A tyrosine flanked by aliphatic side chains is the landmark of this largely helical site on Chromobox protein 3-like from Aphis. The binder was a 119-residue nanobody, numbered here sequentially along the chain rather than by an antibody scheme. All structures and binding effects below were computed, and it would take experiments to confirm them.

Target sequence: MGNRKKYIFDPHKDPFINGYKCGLRPRAILAVVKIRGSRYCIMKWKGTEDASFVKYTFARDKFPVIVIKFYEQLAIQLQRE

Starting nanobody: QVKLQESGGGLVQPGGSLRLSCASSVPLDDFFFMGWYRQAPGKQRELVAGIISEDNTGYADSVKGRFTISRDDAKNTVFLQMNSLTTEDTAVYYCNAIDDEDGISSAYWGQGTQVTVSS

Backbone model:
């Protein structure tokens, strides 16, 4: 009948916790980094000050506008140099 | 070495249409992102449209519904279809691409193509 949401967003305990799966919506990508051969976004989430790592391919497929916004800003930043 | 070449700019009347092309010297799959930017005199360069894949695109609010970004991987070319043009669309339009090699991102820019909307 009804479902209970059991996911608590606590990146201090699990820095790889996916805020989307906890019911949060993305605010912005701070950086894209490589960790042990895989690419991750450092994702800021709406409704909290905390960030967490999210696989790049997940962010690309679920939040393309957020990813595009990150690269828009990156291209301008790299041009200054 | 990556090279981007824009074409398709020109003079057009308000309400008209233009299609810009950006040809890449390398396959488009080499890039994580491609985009069209524009810069009007005295203003900062701004993103007009971006594309990650054929289905993953984004637009500036000022052009939504009027402009369409697309890509043709066989021709190594990205397009910008611009409809319902106004004088506020007058600018130099630049093609951009970003790749990433070992965690280091590089941005590539074309030399730009002028679009002038005037009656």
């Amino acid at each position: 009948m009804g479902n209970r949401k059991k996911y608590i967003f606590d990146p201090h305990k699990d820095p790889f916790i996916n805020g989307y799966k906890c019911g949060l919506r993305p605010r912005a990508i701070l950086a894209v980094v490589k960790i042990r051969g895989s690419r991750y976004c450092i994702m800021k989430w709406k409704g909290t000050e905390d960030a967490s790592f999210v696989k790049y391919t997940f962010a690309r497929d679920k939040f393309p506008v957020i990813v595009i916004k990150f690269y828009e800003q990156l291209a301008i930043q790299l041009q200054r140099e | 070495q990556v090279k981007l070449q824009e074409s398709g700019g020109g003079l057009v009347q308000p309400g008209g249409s233009l299609r810009l092309s950006c040809a890449s010297s390398v396959p488009l799959d080499d890039f994580f992102f491609m985009g069209w930017y524009r810069q009007a005199p005295g203003k900062q360069r701004e993103l007009v449209a971006g594309i990650i894949s054929e289905d993953n695109t984004g637009y500036a609010d000022s052009v939504k519904g009027r402009f369409t970004i697309s890509r043709d991987d066989a021709k190594n070319t990205v397009f910008l279809q611009m409809n319902s043009l106004t004088t506020e669309d007058t600018a130099v339009y630049y093609c951009n691409a970003i790749d990433d090699e070992d965690g280091i991102s590089s941005a590539y820019w074309g030399q730009g193509t002028q679009v002038t909307v005037s009656s």

That tyrosine is the target's Y71. In the starting model, the binder's F32, F33 and I98 gathered around it, while I52 lay against the target's R60, P64, V67 and I68. The binder's framework contributed Y37, L47 and W109 along the stretch from target E72 to Q79, and its D100 and D102 formed salt bridges with target R39 and K34. Each trial made one or two swaps in the best design so far and was compared with it.

Trial 1 paired I52V in CDR2 with N96D in CDR3, for a predicted gain. The shorter valine kept the target's R60, P64 and I68 but no longer reached V67. Aspartate at 96 only grazed target A75, as asparagine had, while adding a negative charge. These contacts did not explain the gain, and neither swap could be credited alone. Both were carried forward.

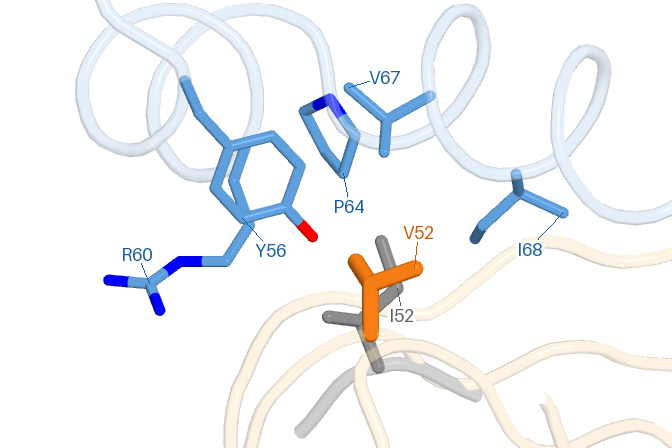
I52V beside target R60, P64, V67 and I68, with the old side chain gray, the new one orange and target residues blue. The close-ups each come from a single predicted structure, whose polar contacts are dashed; a bond that most other predictions lack is treated as absent in the text.

Trial 2 made A107S in CDR3, and the predicted effect was positive. Serine rested against the target's L78 just as alanine had, while binder Y37 lost its contact with target I76. A small hydroxyl group may suit a partly exposed spot beside a leucine, though no new bond to the target appeared to account for the result. S107 was kept.

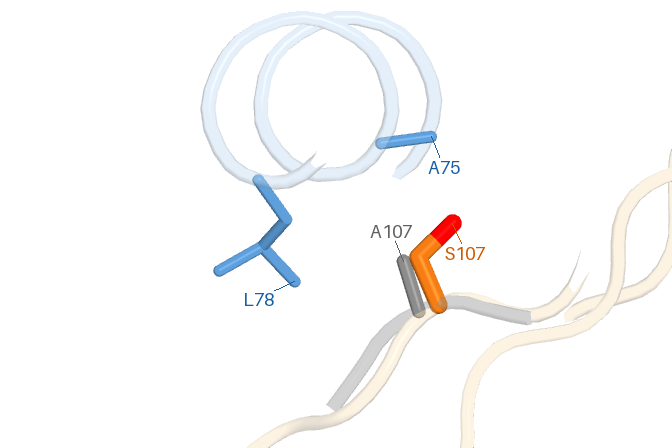
A107S with target A75 and L78.

In trial 3, D96F brought a large predicted loss. The aspartate had only brushed the target's A75, and with phenylalanine there the nanobody could not be placed reliably. A bulky ring at the base of CDR3 may have crowded the target helix or disturbed the loop. The design retained D96.

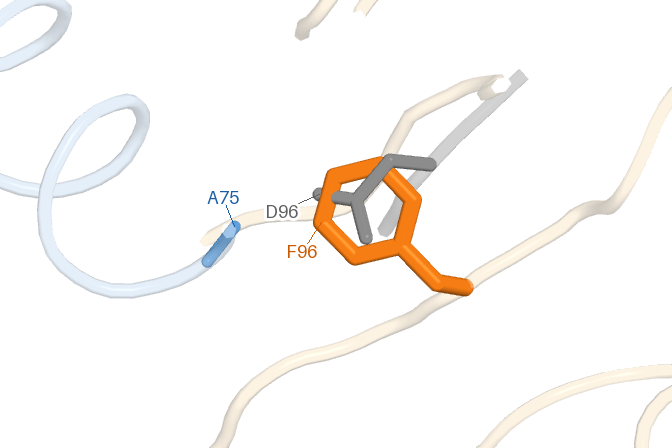
D96F next to target A75.

Trial 4 combined V52P in CDR2 with D102G in CDR3, and the predicted effect was strongly negative. Valine had been touching the target's R60 and I68, and the aspartate had paired with its K34. The variant had no dependable binding arrangement. Proline restricts the backbone and glycine cannot form a salt bridge, so either could have been responsible. Neither was kept.

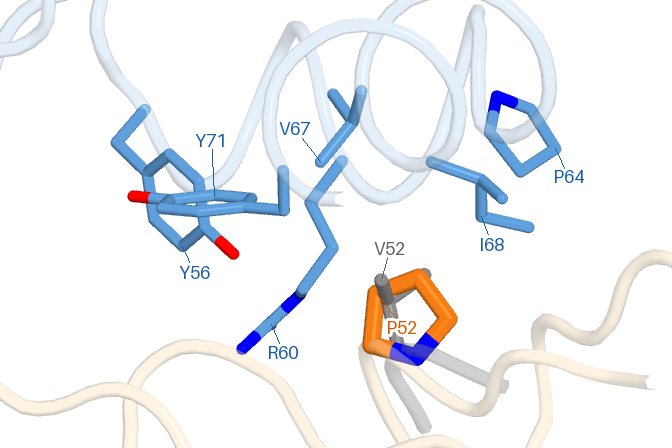
V52P among target R60, P64, V67, I68 and Y71.

F33L in CDR1 and I98W in CDR3 made up trial 5, which gave a large predicted loss. F33 had covered the target's I68 and Y71, and I98 had nestled against Y71, L74 and A75. Afterwards the modelled position of the binder was uncertain. Removing a ring on one side of Y71 while adding a larger one on the other probably spoiled a close fit. Both swaps were dropped.

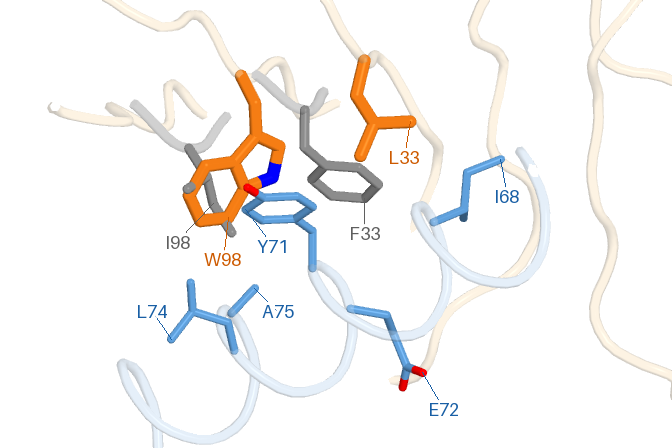
I98W and F33L around target I68, Y71, E72, L74 and A75.

Trial 6 tried D30R in CDR1, and the result was a predicted gain. Neither side chain made a consistent contact with the target, so the contacts offered no explanation. Reversing a charge in a loop rich in acidic residues might have changed its preferred shape, but that is conjecture. R30 joined the best design so far.

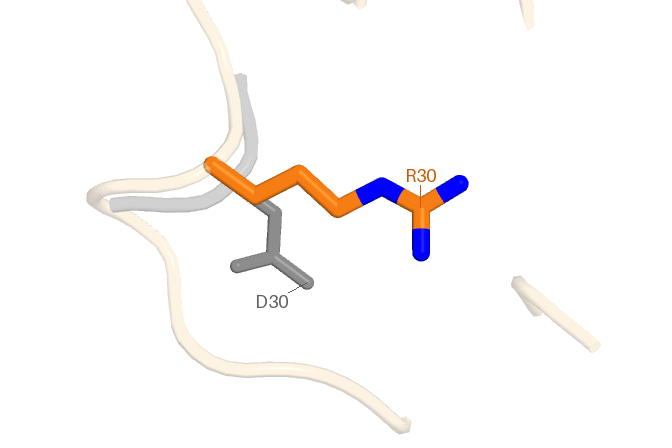
D30R, with no target residue near enough to be drawn.

For trial 7, F32L in CDR1 came with E54P in CDR2, and the predicted effect was positive. Leucine met the target's R39 and Y71 as phenylalanine had, so those contacts did not require a ring. Position 54 had no lasting contact before or after, although proline could have stiffened the loop. Both were carried forward, with their separate contributions unknown.

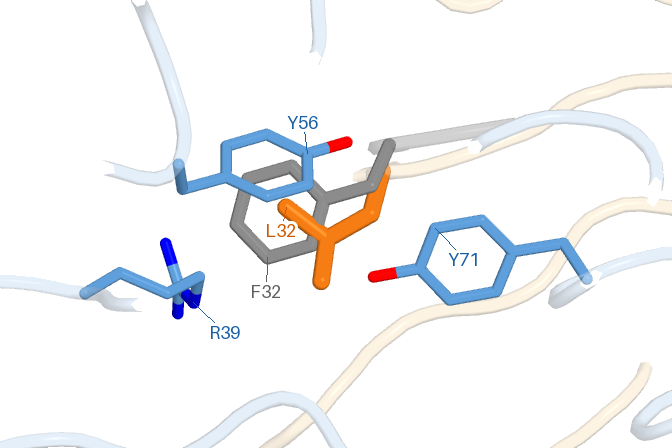
F32L with target R39, Y56 and Y71.

Trial 8 introduced S106F and S107W in CDR3, at a large predicted loss. Phenylalanine at 106 only skimmed the target's L78, like the serine before it. Tryptophan at 107 extended that position's reach from L78 to A75 and Q79, which the binder's W109 already covered. The broader contact did not pay, perhaps because of crowding or because the ring at 106 was left exposed. Both serines stayed.

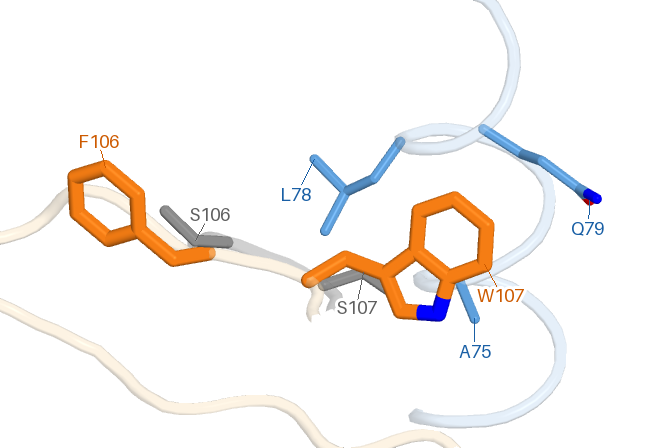
S107W and S106F near target A75, L78 and Q79.

With S53N in CDR2, trial 9 produced a predicted loss. Asparagine leaned on the target's R60, which serine had hardly reached, but the neighbouring binder residue V52 lost its contact with target I68. The longer side chain may have nudged the loop, giving up a hydrophobic contact for one with a flexible arginine. S53 remained.

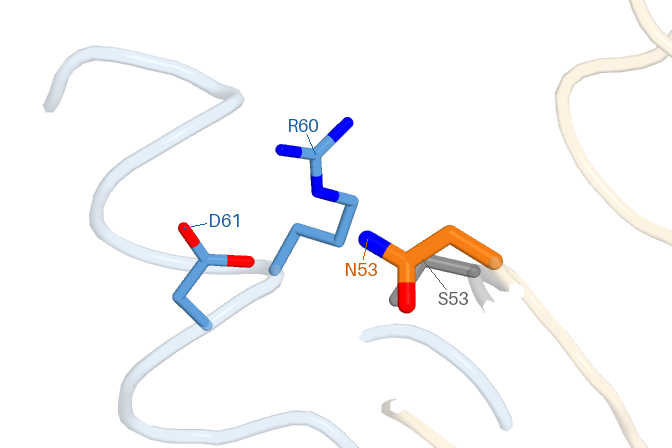
S53N beside target R60 and D61.

Trial 10 tested G50W in CDR2, and the predicted effect was strongly negative. Glycine had been in marginal contact with the target's I68, and with tryptophan no trustworthy complex emerged. A glycine with little contact can look like space to fill, but here the lack of a side chain probably allowed I68 to approach the binder's surface. The swap was discarded.

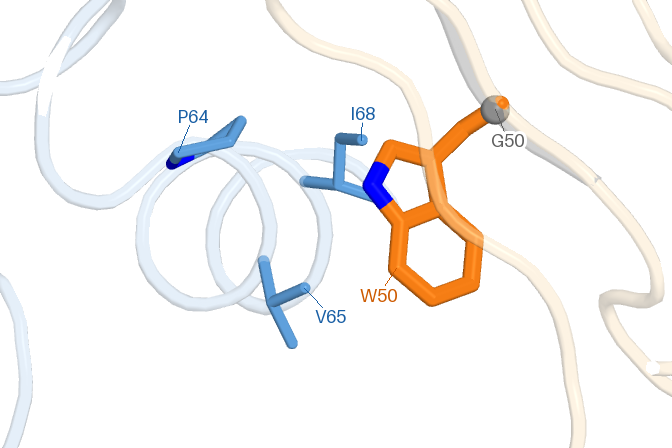
G50W laid onto the earlier design's pose, with target P64, V65 and I68.

Trial 11 joined G58A in CDR2 to S107E in CDR3, and a predicted loss followed. Alanine settled against the target's V65 and I68, where glycine had only brushed I68. Glutamate touched target A75 instead of L78, and binder I98 lost target L74. A charged group may be a poor match for that nonpolar patch, though the alanine could also have shifted the fit. Neither swap was adopted.

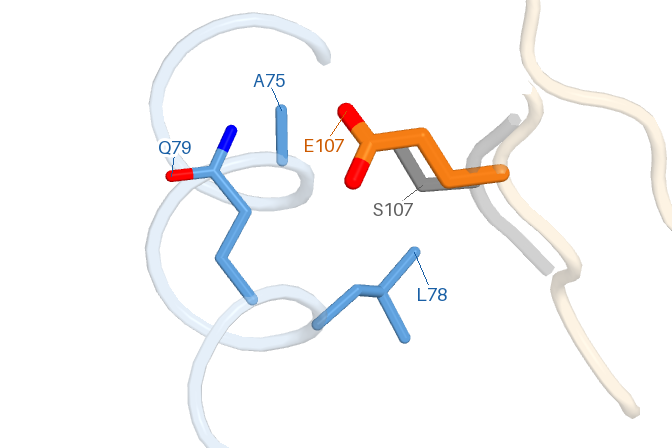
S107E with target A75, L78 and Q79.

In trial 12, G50T and I98E together gave a large predicted loss. G50 had lain just within reach of the target's I68, and I98 had sat against Y71, L74 and A75. The variant's placement was too uncertain to assign new contacts. Burying a carboxylate among those residues would be costly, and threonine may have crowded I68. The best design so far was unchanged.

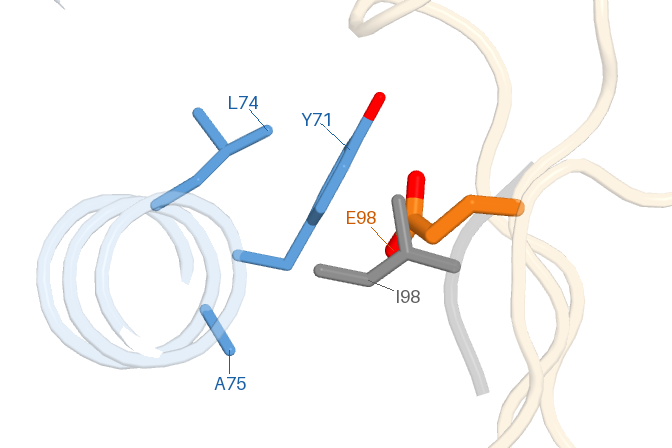
I98E facing target Y71, L74 and A75.

Trial 13 made the single CDR2 swap N56W, whose predicted effect was strongly negative. Asparagine had hydrogen-bonded to the target's D61 while touching P64. Tryptophan spread over R60, D61 and P64, and binder V52 regained target V67, but the hydrogen bond was gone. This charged end of the site seemed to prefer a compact polar partner to a broad ring. N56 was retained.

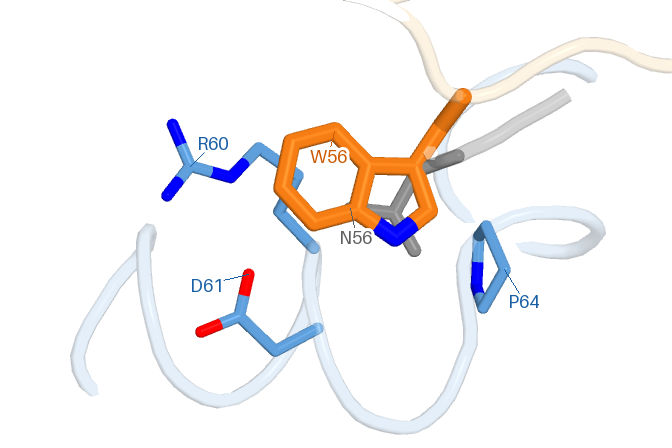
N56W against target R60, D61 and P64.

Trial 14 brought together F33I and I98L, and the outcome was a large predicted loss. The original residues had shared the target's Y71, with F33 also on I68 and I98 on L74 and A75. No reliable arrangement was found for the variant. Both replacements were hydrophobic, which suggested that shape mattered too, whether the flat ring at 33, the branching at 98 or both. Neither went forward.

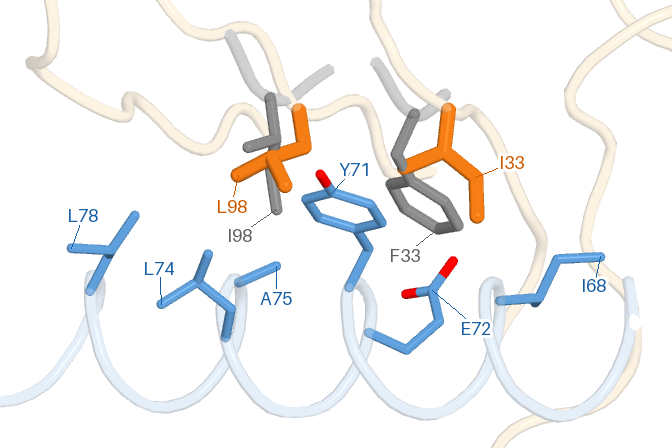
I98L and F33I among target I68, Y71, E72, L74, A75 and L78.

L32R and G50W formed trial 15, with a strongly negative predicted effect. L32 had touched the target's R39 and Y71, and G50 had grazed I68, but the new complex could not be modelled with confidence. Arginine beside R39 might be repelled. However, G50W had already caused a large predicted loss alone, so little could be learned about L32R. Both were set aside.

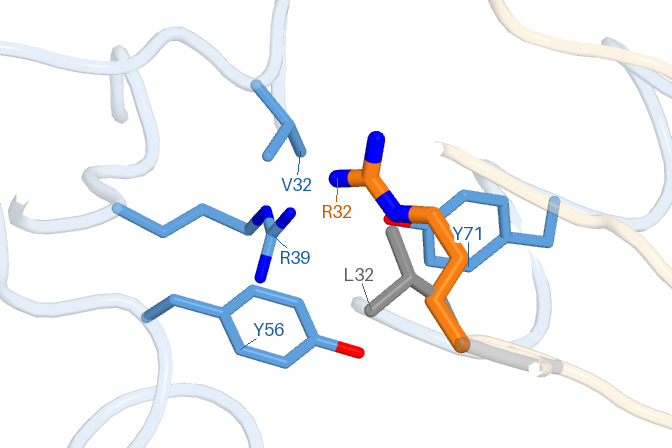
L32R laid onto the earlier design's pose, with the target's V32, R39, Y56 and Y71.

Trial 16 paired L32H with G58A and gave a predicted loss. Histidine kept leucine's contacts with the target's R39 and Y71, and alanine again reached V65 and I68. Binder D100 gained a backbone hydrogen bond with R39, and it both touched and hydrogen-bonded to Y71. These additions did not explain a loss. The more polar histidine or the added methyl at 58 may have been unfavorable, and neither was kept.

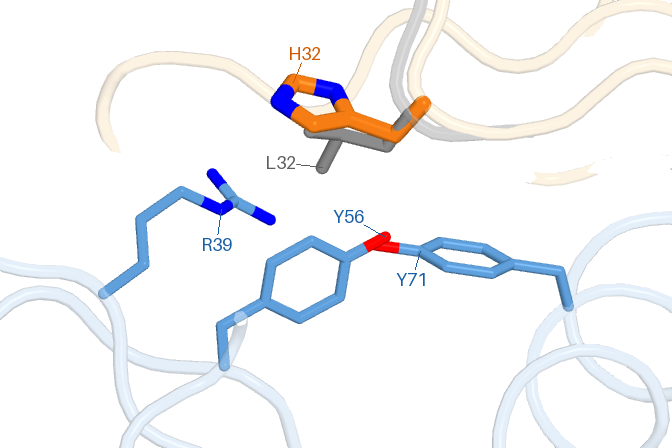
L32H with target R39, Y56 and Y71.

In trial 17 the swaps were G58W and S106V, and the predicted loss was large. Tryptophan lay across the target's V65, I68 and K69, far beyond glycine's light touch on I68, while valine, like serine, scarcely met L78. Binder I98 lost target L74, as in trial 11. Bulk at 58 may have tilted the nanobody, though the valine's part was not separated. The design kept G58 and S106.

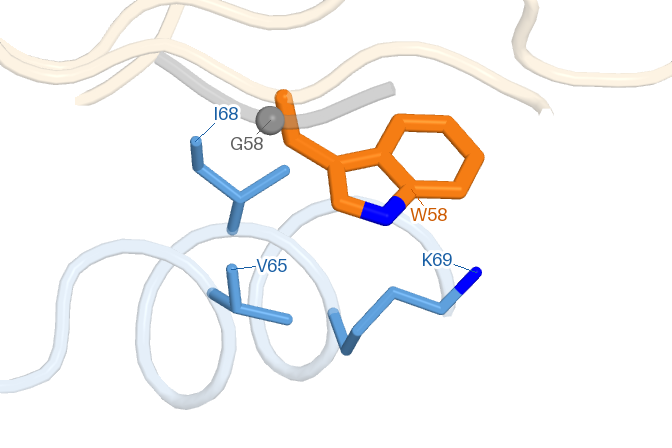
G58W beside target V65, I68 and K69.

Trial 18 made D96I and I98F in CDR3, for a strongly negative predicted effect. Isoleucine at 96 pressed on the target's A75 more than aspartate had. Phenylalanine at 98 kept Y71 and L74 but traded A75 for L78, which binder S107 then lost. Binder Y37 regained a hydrogen bond to the backbone of target E72. The added bulk seemed to rearrange the contacts into a poorer fit, and both swaps were dropped.

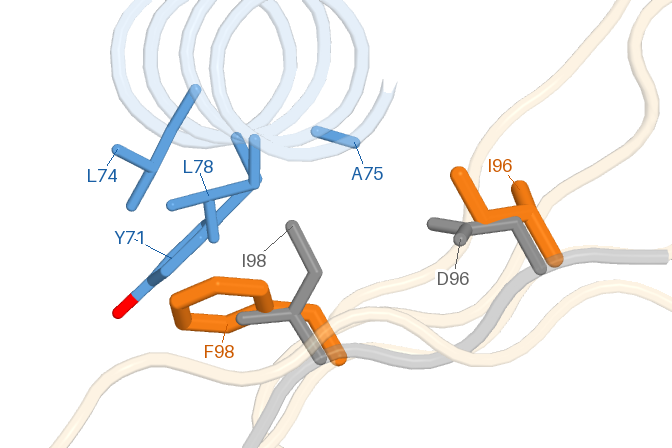
I98F and D96I near target Y71, L74, A75 and L78.

Trial 19 tried L32M, and the predicted effect was essentially neutral. Methionine kept the target's R39 and Y71 and also reached Y56, while binder D100 gained a backbone hydrogen bond with R39. The position appeared to tolerate another flexible hydrophobic side chain without rewarding the extra reach. L32 stayed.

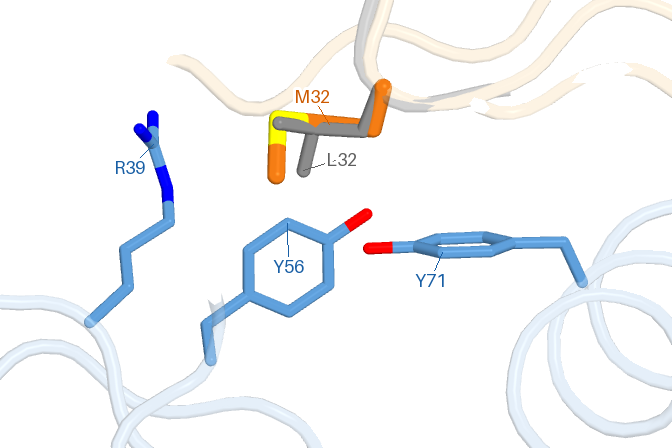
L32M with target R39, Y56 and Y71.

The best design overall was the one from trial 7, carrying D30R, F32L, I52V, E54P, N96D and A107S. It showed a large predicted gain over the start, and its interface was modelled with confidence.

Final nanobody: QVKLQESGGGLVQPGGSLRLSCASSVPLDRFLFMGWYRQAPGKQRELVAGIVSPDNTGYADSVKGRFTISRDDAKNTVFLQMNSLTTEDTAVYYCDAIDDEDGISSSYWGQGTQVTVSS

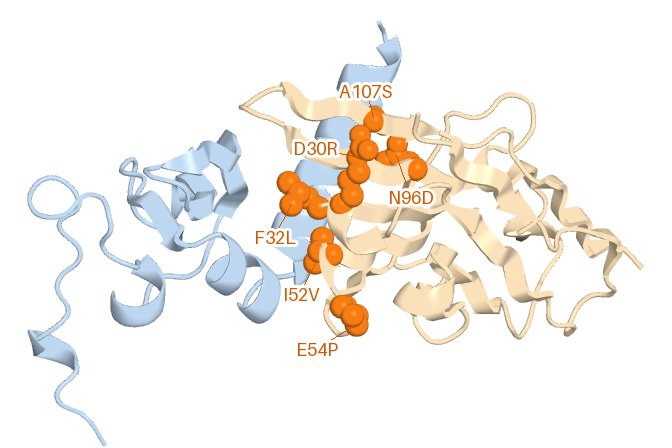
The whole final complex, with the target pale blue, the binder pale orange and the side chains that differ from the start as orange spheres.

For this target, the predictions favor a close hydrophobic fit around its Y71. The binder supplies that with F33 over I68 and Y71, I98 against Y71, L74 and A75, and leucine or methionine at 32 beside R39. Every variant that changed 33 or 98 had a large predicted loss, although those positions were never changed alone.

At one end of the site, the predictions favor a modest aliphatic residue at binder 52 for the target's R60 and I68, a small serine at 53, and an asparagine at 56 that can hydrogen-bond to D61. At the other, they favor a small serine at 107 against the target's L78 and a compact polar residue at 96. The framework's L47 and W109, never varied, complete the modelled interface at target E72, A75 and Q79. R30 and P54 belong to the favored design despite having no steady target contact.

The predictions argue against filling the glycine positions on the binder, most clearly 50 and more tentatively 58, and against large aromatics at 56 and 96. Paired swaps also cast doubt on bulk at 106 and 107 and on glutamate at 98 or 107. Extra contact with this target repeatedly came with a predicted loss, so preserving the fit around I68, Y71 and L74 looks more promising than covering more surface.